# A nanobody against an anti-sigma factor antagonist

A tryptophan near the start of a helix is the landmark of this site on an anti-sigma factor antagonist from Micromonosporaceae. Serines and arginines follow it along the helix, and a neighbouring helix contributes valines and a histidine. All structures and outcomes described here are computed predictions, and none comes from an assay.

Target sequence: MTSINGRWSHRICRDGATATVALSGELDMTADPALTALLTAELDHPGTEEVRADLHAVTFIDSWTISTLVRTYRAAHAGGRRFVVTQPHGHVRRVLDVAGVLATLTAPPA

Starting nanobody: QVQLQESGGGLVQAGGSLRLSCAASGIILSNLLMAWYRQTPGKQRERIAIILGEGLKFYVDSVKGRFTISRDDAKNTMYLQMNSLIPEDTAVYYCNLIKIGPEDIEEFWGRGTQVTVSS

Predicted complex (target, then binder):
């Protein structure tokens, strides 16, 4: 599904209790509130225990998008569910690393 | 063109409080990643607090509950409120700004301000 401004898109794959949200393109403050609503809806889906935000095809994130990912992580943990970021690379991985959230967001569940 | 000026450091007794300021010029703080680091003699610089674009905050465990990072967009200034200080908090404190471009990351550093906590 391509966003209104055409800068990003997503695809959802469900396998048992895991929902994977494959994100593509450039994520910045214009991705919200749609990105927040998307991730929240998957976390709230009945039977979901884990949501994965797959960043393999994401080429840019900004500080606002980082906040969205962290808030989603916190909300999932508060609700007894898991949220994890997978496959950040290149520029996006460096951005998450300098923000100090790479380890937290990509960590396997405890 | 970007300049960061820290202030508010000094000598304080254990249990006391200090507020550090980082005034920025040549750049607008909203939407930046902003952090405080500290460095003790003989150790690498450690990030202790970070504030994200919409105001979400993170702290290392050693300062959580005692230190508060904040931002005043009208004054283009970042703050670190440090309460319940202990001698282990003695360090040079640096402000750090990170601007995320489409293909690059730009970091800007202040010159640092000394905080000394006496027992």
């Amino acid at each position: 599904m391509t966003s209104i401004n055409g800068r990003w898109s997503h695809r959802i794959c469900r396998d048992g209790a895991t929902a994977t949200v494959a994100l593509s393109g450039e994520l910045d403050m214009t991705a919200d509130p749609a990105l927040t609503a998307l991730l929240t809806a998957e976390l709230d889906h009945p039977g979901t225990e884990e949501v994965r935000a797959d960043l393999h095809a994401v080429t840019f994130i900004d500080s606002w998008t980082i906040s969205t990912l962290v808030r989603t992580y916190r909300a999932a943990h508060a609700g007894g569910r898991r949220f994890v970021v997978t496959q950040p690379h290149g520029h996006v991985r460096r951005v998450l690393d300098v923000a100090g959230v790479l380890a937290t967001l990509t960590a396997p569940p405890a | 063109q970007v300049q960061l000026q820290e202030s508010g450091g000094g000598l304080v007794q254990a249990g006391g409080s200090l507020r550090l300021s980082c005034a920025a010029s040549g750049i607008i703080l909203s939407n930046l990643l902003m952090a405080w680091y500290r460095q003790t003699p003989g150790k690498q610089r450690e990030r202790i607090a970070i504030i994200l674009g919409e105001g979400l905050k993170f702290y290392v465990d050693s300062v959580k509950g005692r230190f508060t990072i904040s931002r005043d967009d009208a004054k283009n200034t970042m703050y670190l409120q440090m309460n319940s200080l202990i001698p282990e908090d003695t360090a040079v404190y640096y402000c750090n700004l990170i601007k995320i471009g489409p293909e690059d990351i730009e970091e800007f550093w202040g010159r640092g301000t000394q905080v000394t906590v006496s027992s």

Numbering is sequential along each chain, without an antibody scheme. The nanobody's CDR2 lies along the target helix carrying Trp64, Ser67, Val70, Arg71 and Arg74, while CDR3 meets the target's His91, Arg94, Val95 and Val98. Every substitution is in the nanobody, and each design is built from and compared with the best design so far.

## Phe58Tyr

Phe58, in CDR2, rests against the target's Val70, Arg74 and Val101. With tyrosine there, predicted binding is weaker. The new ring only grazes Arg74, and the valine contacts are gone. The added hydroxyl probably suits this greasy spot poorly, and phenylalanine stays.

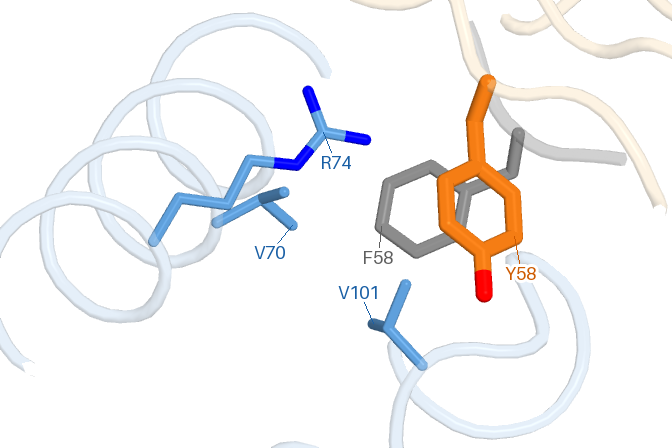
Phe58Tyr beside the target's Val70, Arg74 and Val101, with the old side chain gray, the new one orange and target residues blue. In every panel, a dashed line is a polar contact in that particular model; the text follows the consensus of the predictions, so the two can differ.

## Ile100Phe

Ile100, in CDR3, touches the target's Phe60, Asp62 and Val95. The phenylalanine variant is a better predicted binder and becomes the best design so far. Its ring gives up Phe60 but reaches the target's Ser63, Ile66 and Val98, apparently filling the space between the helices more fully. CDR1 also gains hydrogen bonds, from Asn31 to the target's Asp62 and Trp64 backbone, and from the Leu32 backbone to Ser63, although a little packing is lost elsewhere.

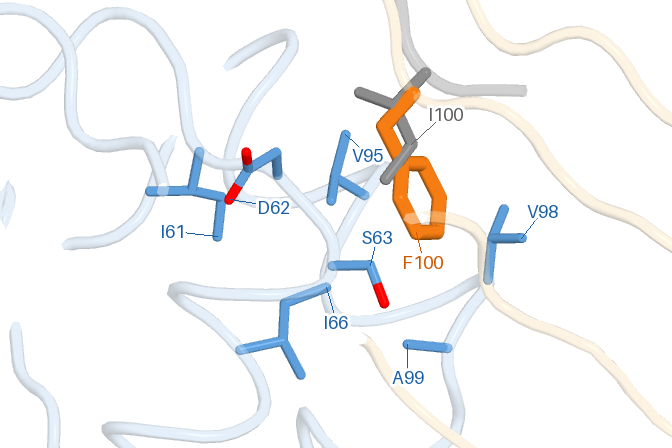
Ile100Phe among target residues including Asp62, Ser63, Ile66, Val95 and Val98.

## Asn31Ser, Leu52Ala and Glu54Pro

Asn31 makes the hydrogen bonds just described. In CDR2, Leu52 leans on the target's Ser67, while Glu54 lies against Trp64, hydrogen-bonds to Ser67 and forms a salt bridge with Arg71. The design underperforms in silico and is dropped. Ser31 and Ala52 hardly reach the target, and Pro54 retains only Trp64. Losing the polar contacts is a plausible cause, but no single substitution can be blamed.

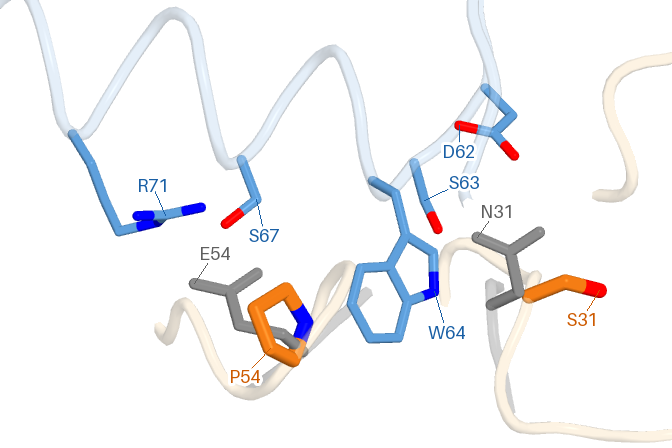
Glu54Pro and Asn31Ser near the target's Asp62, Ser63, Trp64, Ser67 and Arg71.

## Gly101Arg

The nanobody's Gly101, in CDR3, hydrogen-bonds through its backbone to the target's His91. Arginine leaves predicted binding essentially unchanged and is not adopted. The backbone bond persists, and the long side chain finds no steady partner.

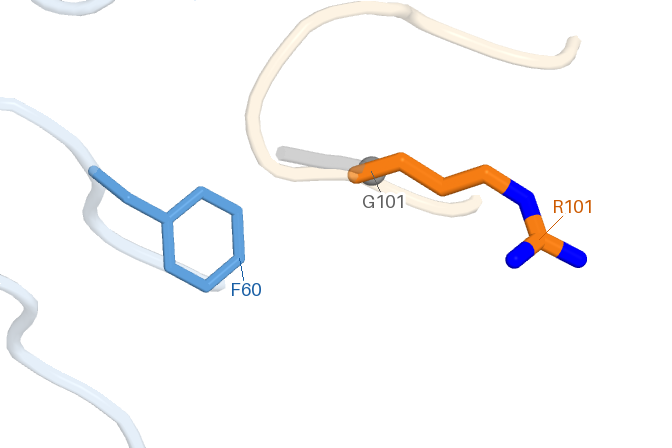
Gly101Arg with the target's Phe60.

## Phe58Lys

In the best design so far, Phe58 contacts the target's Val70 and Arg74. With lysine, the modelled interaction gets far weaker, and the nanobody cannot be placed reliably. Trading a nonpolar ring for a positive charge beside an arginine is the likely problem. Phe58 is retained.

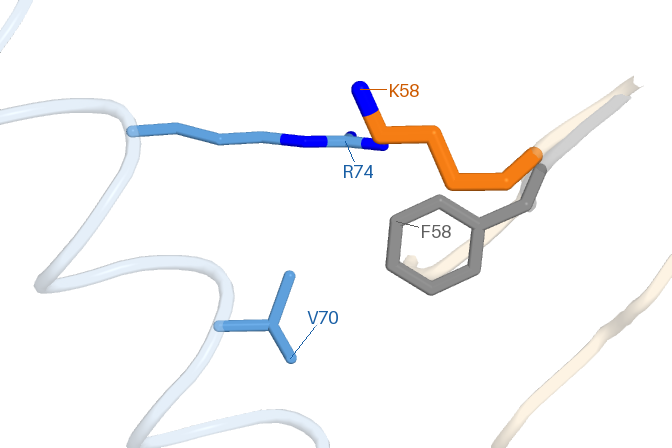
Phe58Lys overlaid on the earlier pose, beside the target's Val70 and Arg74.

## Leu33Met, Leu52Lys and Gly101Leu

Leu33, in CDR1, touches the target's Ala99, Leu52 meets Ser67, and Gly101 bonds to His91. This combination is a much poorer predicted binder, with no dependable binding orientation, and is discarded. Burying a lysine against the target helix could be costly, though the three effects cannot be separated.

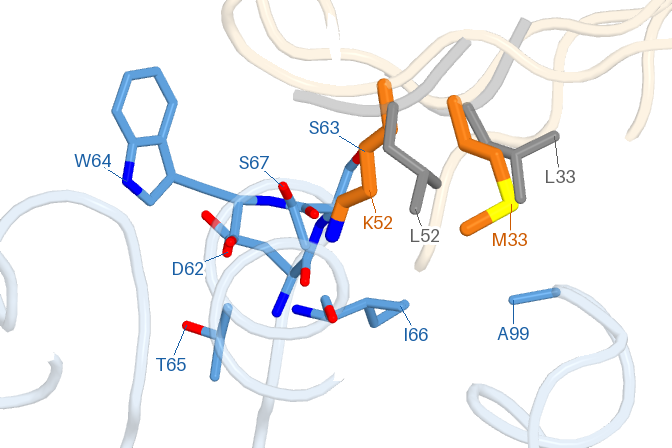
Leu52Lys and Leu33Met overlaid on the earlier pose, near the target's Asp62 to Ser67 and Ala99.

## Lys99Gly, Glu103Arg and Asp104Gly

In CDR3, Lys99 has no stable target contact, and Glu103 and Asp104 only brush the target's His91 and Arg94. Predicted binding is far weaker, the complex has no well-defined arrangement, and the design is set aside. The contacts do not explain this, but two new glycines may leave the loop too flexible.

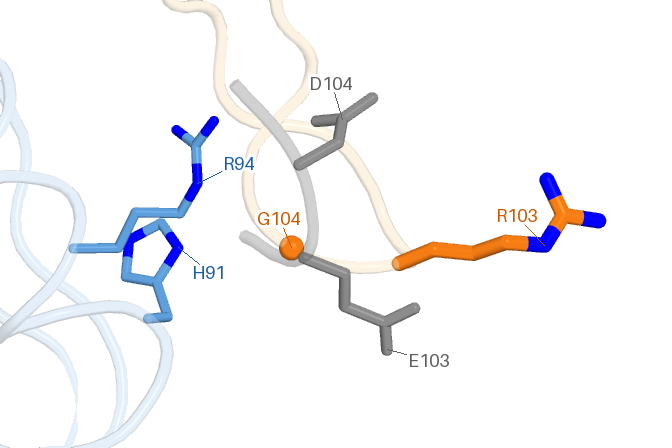
Asp104Gly and Glu103Arg near the target's His91 and Arg94.

## Glu54Asp

Glu54 touches the target's Trp64, hydrogen-bonds to Ser67 and pairs with Arg71. With aspartate the modelled interaction gets stronger, and this becomes the best design so far. Asp54 preserves those interactions and now sits snugly against Ser67, though it no longer lies along Arg71. The shorter side chain may hold the same charge in place with less loss of freedom.

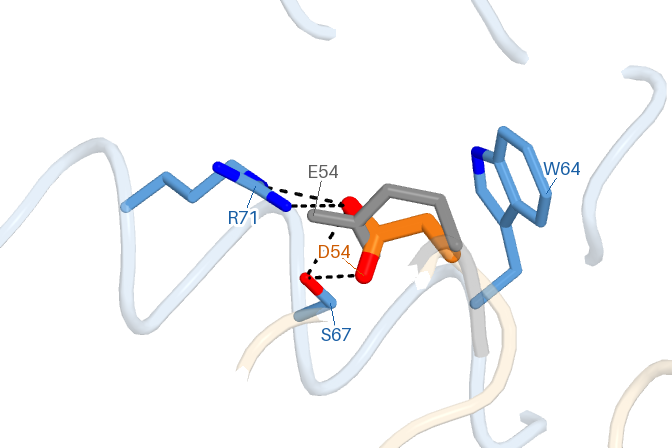
Glu54Asp with the target's Trp64, Ser67 and Arg71.

## Asp54Thr

Asp54 bridges the target's Ser67 and Arg71 next to Trp64. The threonine variant is predicted to bind much more weakly, so aspartate stays. Thr54 still touches Trp64 and hydrogen-bonds to both Ser67 and Arg71, but the salt bridge is gone, and CDR3 loses contacts with the target's His91 and Val98. Neutral hydrogen bonds seem unable to replace the charge.

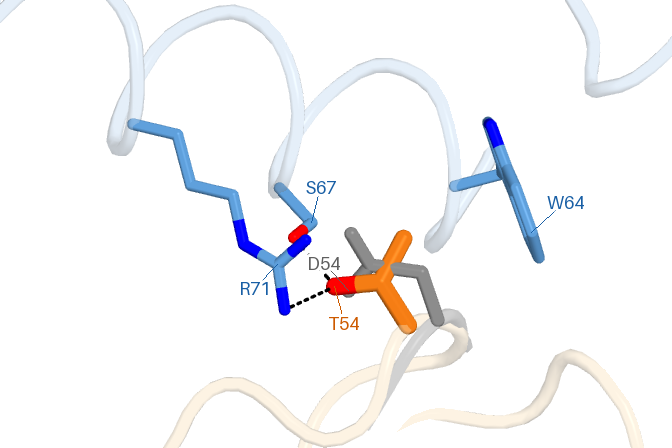
Asp54Thr with the target's Trp64, Ser67 and Arg71.

## Leu56Asp, Phe58Leu and Glu103Trp

Leu56, in CDR2, covers the target's Ser67, Val70 and Arg71. Phe58 rests on Val70, and Glu103 skims His91. The design underperforms badly in silico and is rejected. Asp56 gains a salt bridge with the target's Arg74 but gives up the leucine's packing, Leu58 and Trp103 make only glancing contact, and Asn31 loses its hydrogen bonds. Uncovering Val70 may contribute, although no substitution is isolated here.

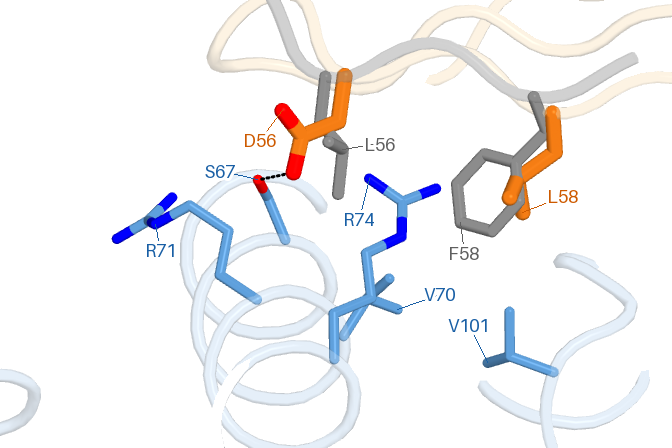
Leu56Asp and Phe58Leu near the target's Ser67, Val70, Arg71, Arg74 and Val101.

## Gly53Leu

Gly53, in CDR2, makes a backbone hydrogen bond to the target's Ser63. Leucine makes this a far poorer predicted binder, and glycine is kept. The new side chain touches Ser63 and Trp64, but the backbone bond disappears, as do the hydrogen bonds of Asn31. The bulk probably prevents the loops from approaching closely.

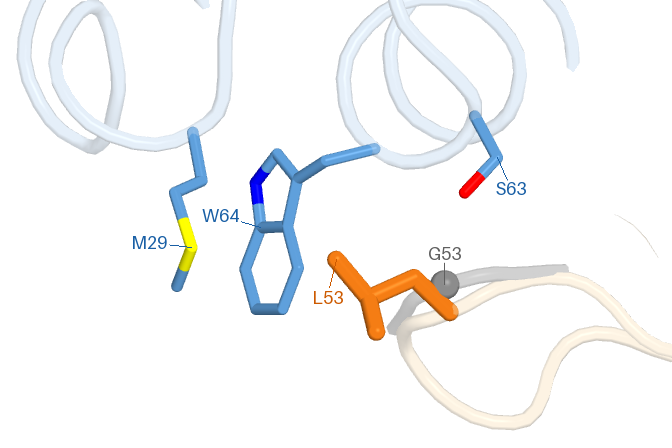
Gly53Leu beside the target's Met29, Ser63 and Trp64.

## Gly101Arg, Glu103Arg and Asp104Ser

All three CDR3 residues sit near the target's His91, with Gly101 bonded through its backbone and the two acids at the fringe. This design outperforms the best design so far in silico and takes its place. Contacts at these positions hardly change, while the nanobody's Ile105 gains His91 and loses Val98, so there is no clear structural explanation. The loop's charge or shape may matter. Gly101Arg alone was neutral earlier and Glu103Arg appeared in a much weaker predicted binder, so the credit belongs to the set.

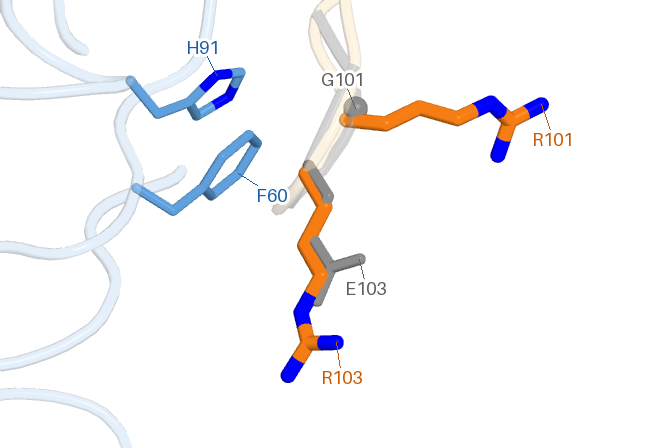
Gly101Arg and Glu103Arg near the target's Phe60 and His91.

## Leu32Lys

Leu32, in CDR1, hydrogen-bonds to the target's Ser63 through its backbone. With lysine the modelled interaction gets weaker, and leucine remains. That bond is lost, along with the Asn31 bond to the target's Trp64 and the Phe100 contact with Val98. The leucine side chain may help hold CDR1 in position.

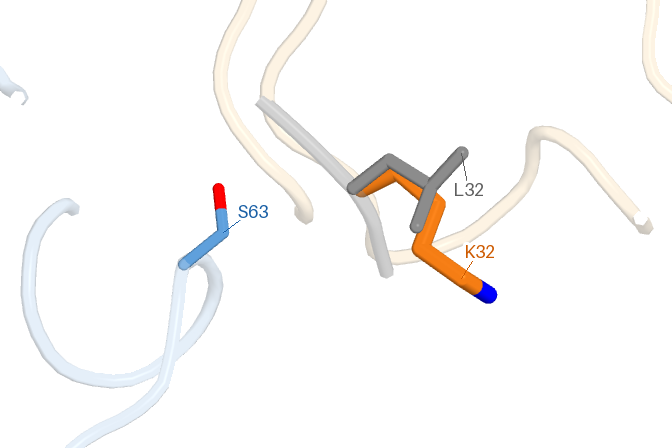
Leu32Lys beside the target's Ser63.

## Leu56Glu

Leu56 lies across the target's Ser67, Val70 and Arg71. The glutamate variant is predicted to bind about as tightly and is not carried forward. Glu56 maintains that packing, which the shorter aspartate did not, and adds a salt bridge to Arg74. New backbone hydrogen bonds appear, but Asp54 loses its hold on Ser67, so gains and losses may cancel.

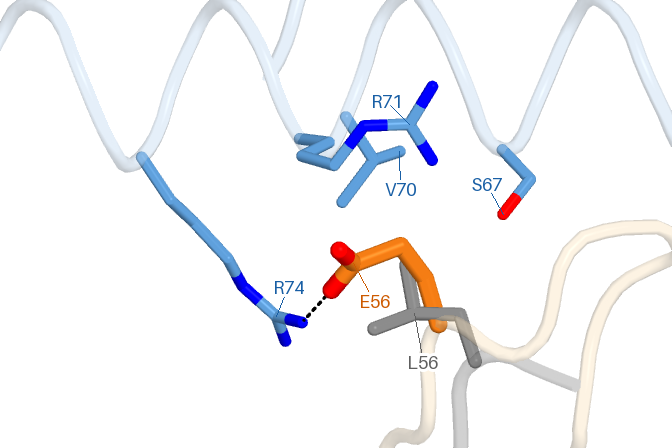
Leu56Glu with the target's Ser67, Val70, Arg71 and Arg74.

## Arg101Lys

The nanobody's Arg101 bonds to the target's His91 through its backbone. Lysine performs about equally in silico, so arginine stays. The bond is unchanged, consistent with a position where the main chain does the work.

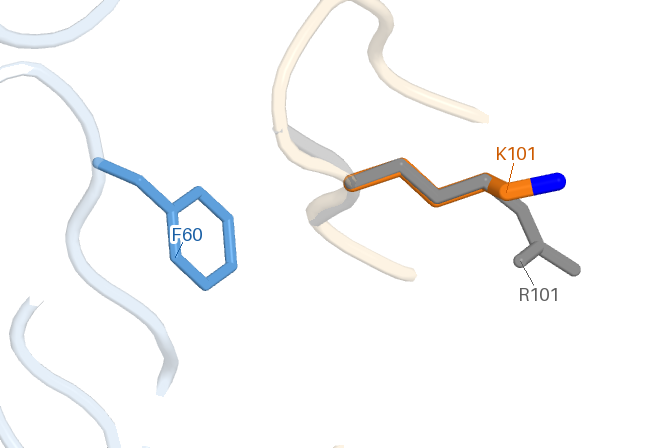
Arg101Lys with the target's Phe60.

## Leu56Lys

Leu56 again starts against the target's Ser67, Val70 and Arg71. Predicted binding is far weaker with lysine, no trustworthy placement emerges, and leucine is kept. Since the similarly long glutamate is tolerated, repulsion from the target's Arg71 and Arg74 is the likely reason.

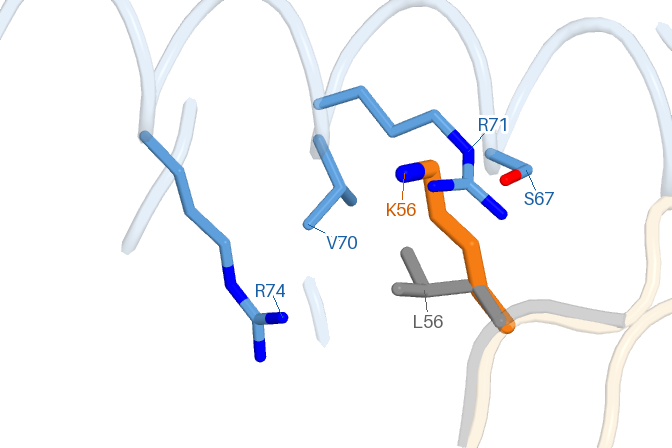
Leu56Lys overlaid on the earlier pose, near the target's Ser67, Val70, Arg71 and Arg74.

## The best design overall

The best design carries Glu54Asp, Ile100Phe, Gly101Arg, Glu103Arg and Asp104Ser. It is predicted to bind far more tightly than the starting nanobody, and its interface is modelled with confidence.

Final sequence: QVQLQESGGGLVQAGGSLRLSCAASGIILSNLLMAWYRQTPGKQRERIAIILGDGLKFYVDSVKGRFTISRDDAKNTMYLQMNSLIPEDTAVYYCNLIKFRPRSIEEFWGRGTQVTVSS

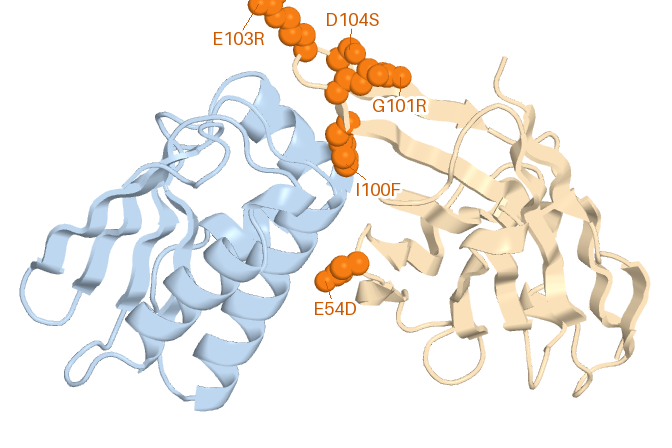
The final complex, with the target pale blue, the nanobody pale orange and side chains that differ from the start as orange spheres.

## What this target wants

The predictions favor phenylalanine at nanobody position 100, reaching the target's Ile66, Val95 and Val98, and a short acid at 54, paired with Ser67 and Arg71. They favor covering the target's Val70 with phenylalanine at 58 and leucine at 56, where glutamate also serves. Around the target's Asp62 to Trp64, they favor retaining the nanobody's Asn31, Leu32 and Gly53 for their hydrogen bonds. Position 101 accepts glycine, arginine or lysine, and the best CDR3 combines Arg101, Arg103 and Ser104.

The predictions disfavor lysine at 56 or 58 near the target's arginines, lysine at 32, tyrosine at 58, bulk at 53 and loss of the charge at 54. More tentatively, they argue against adding glycines to CDR3.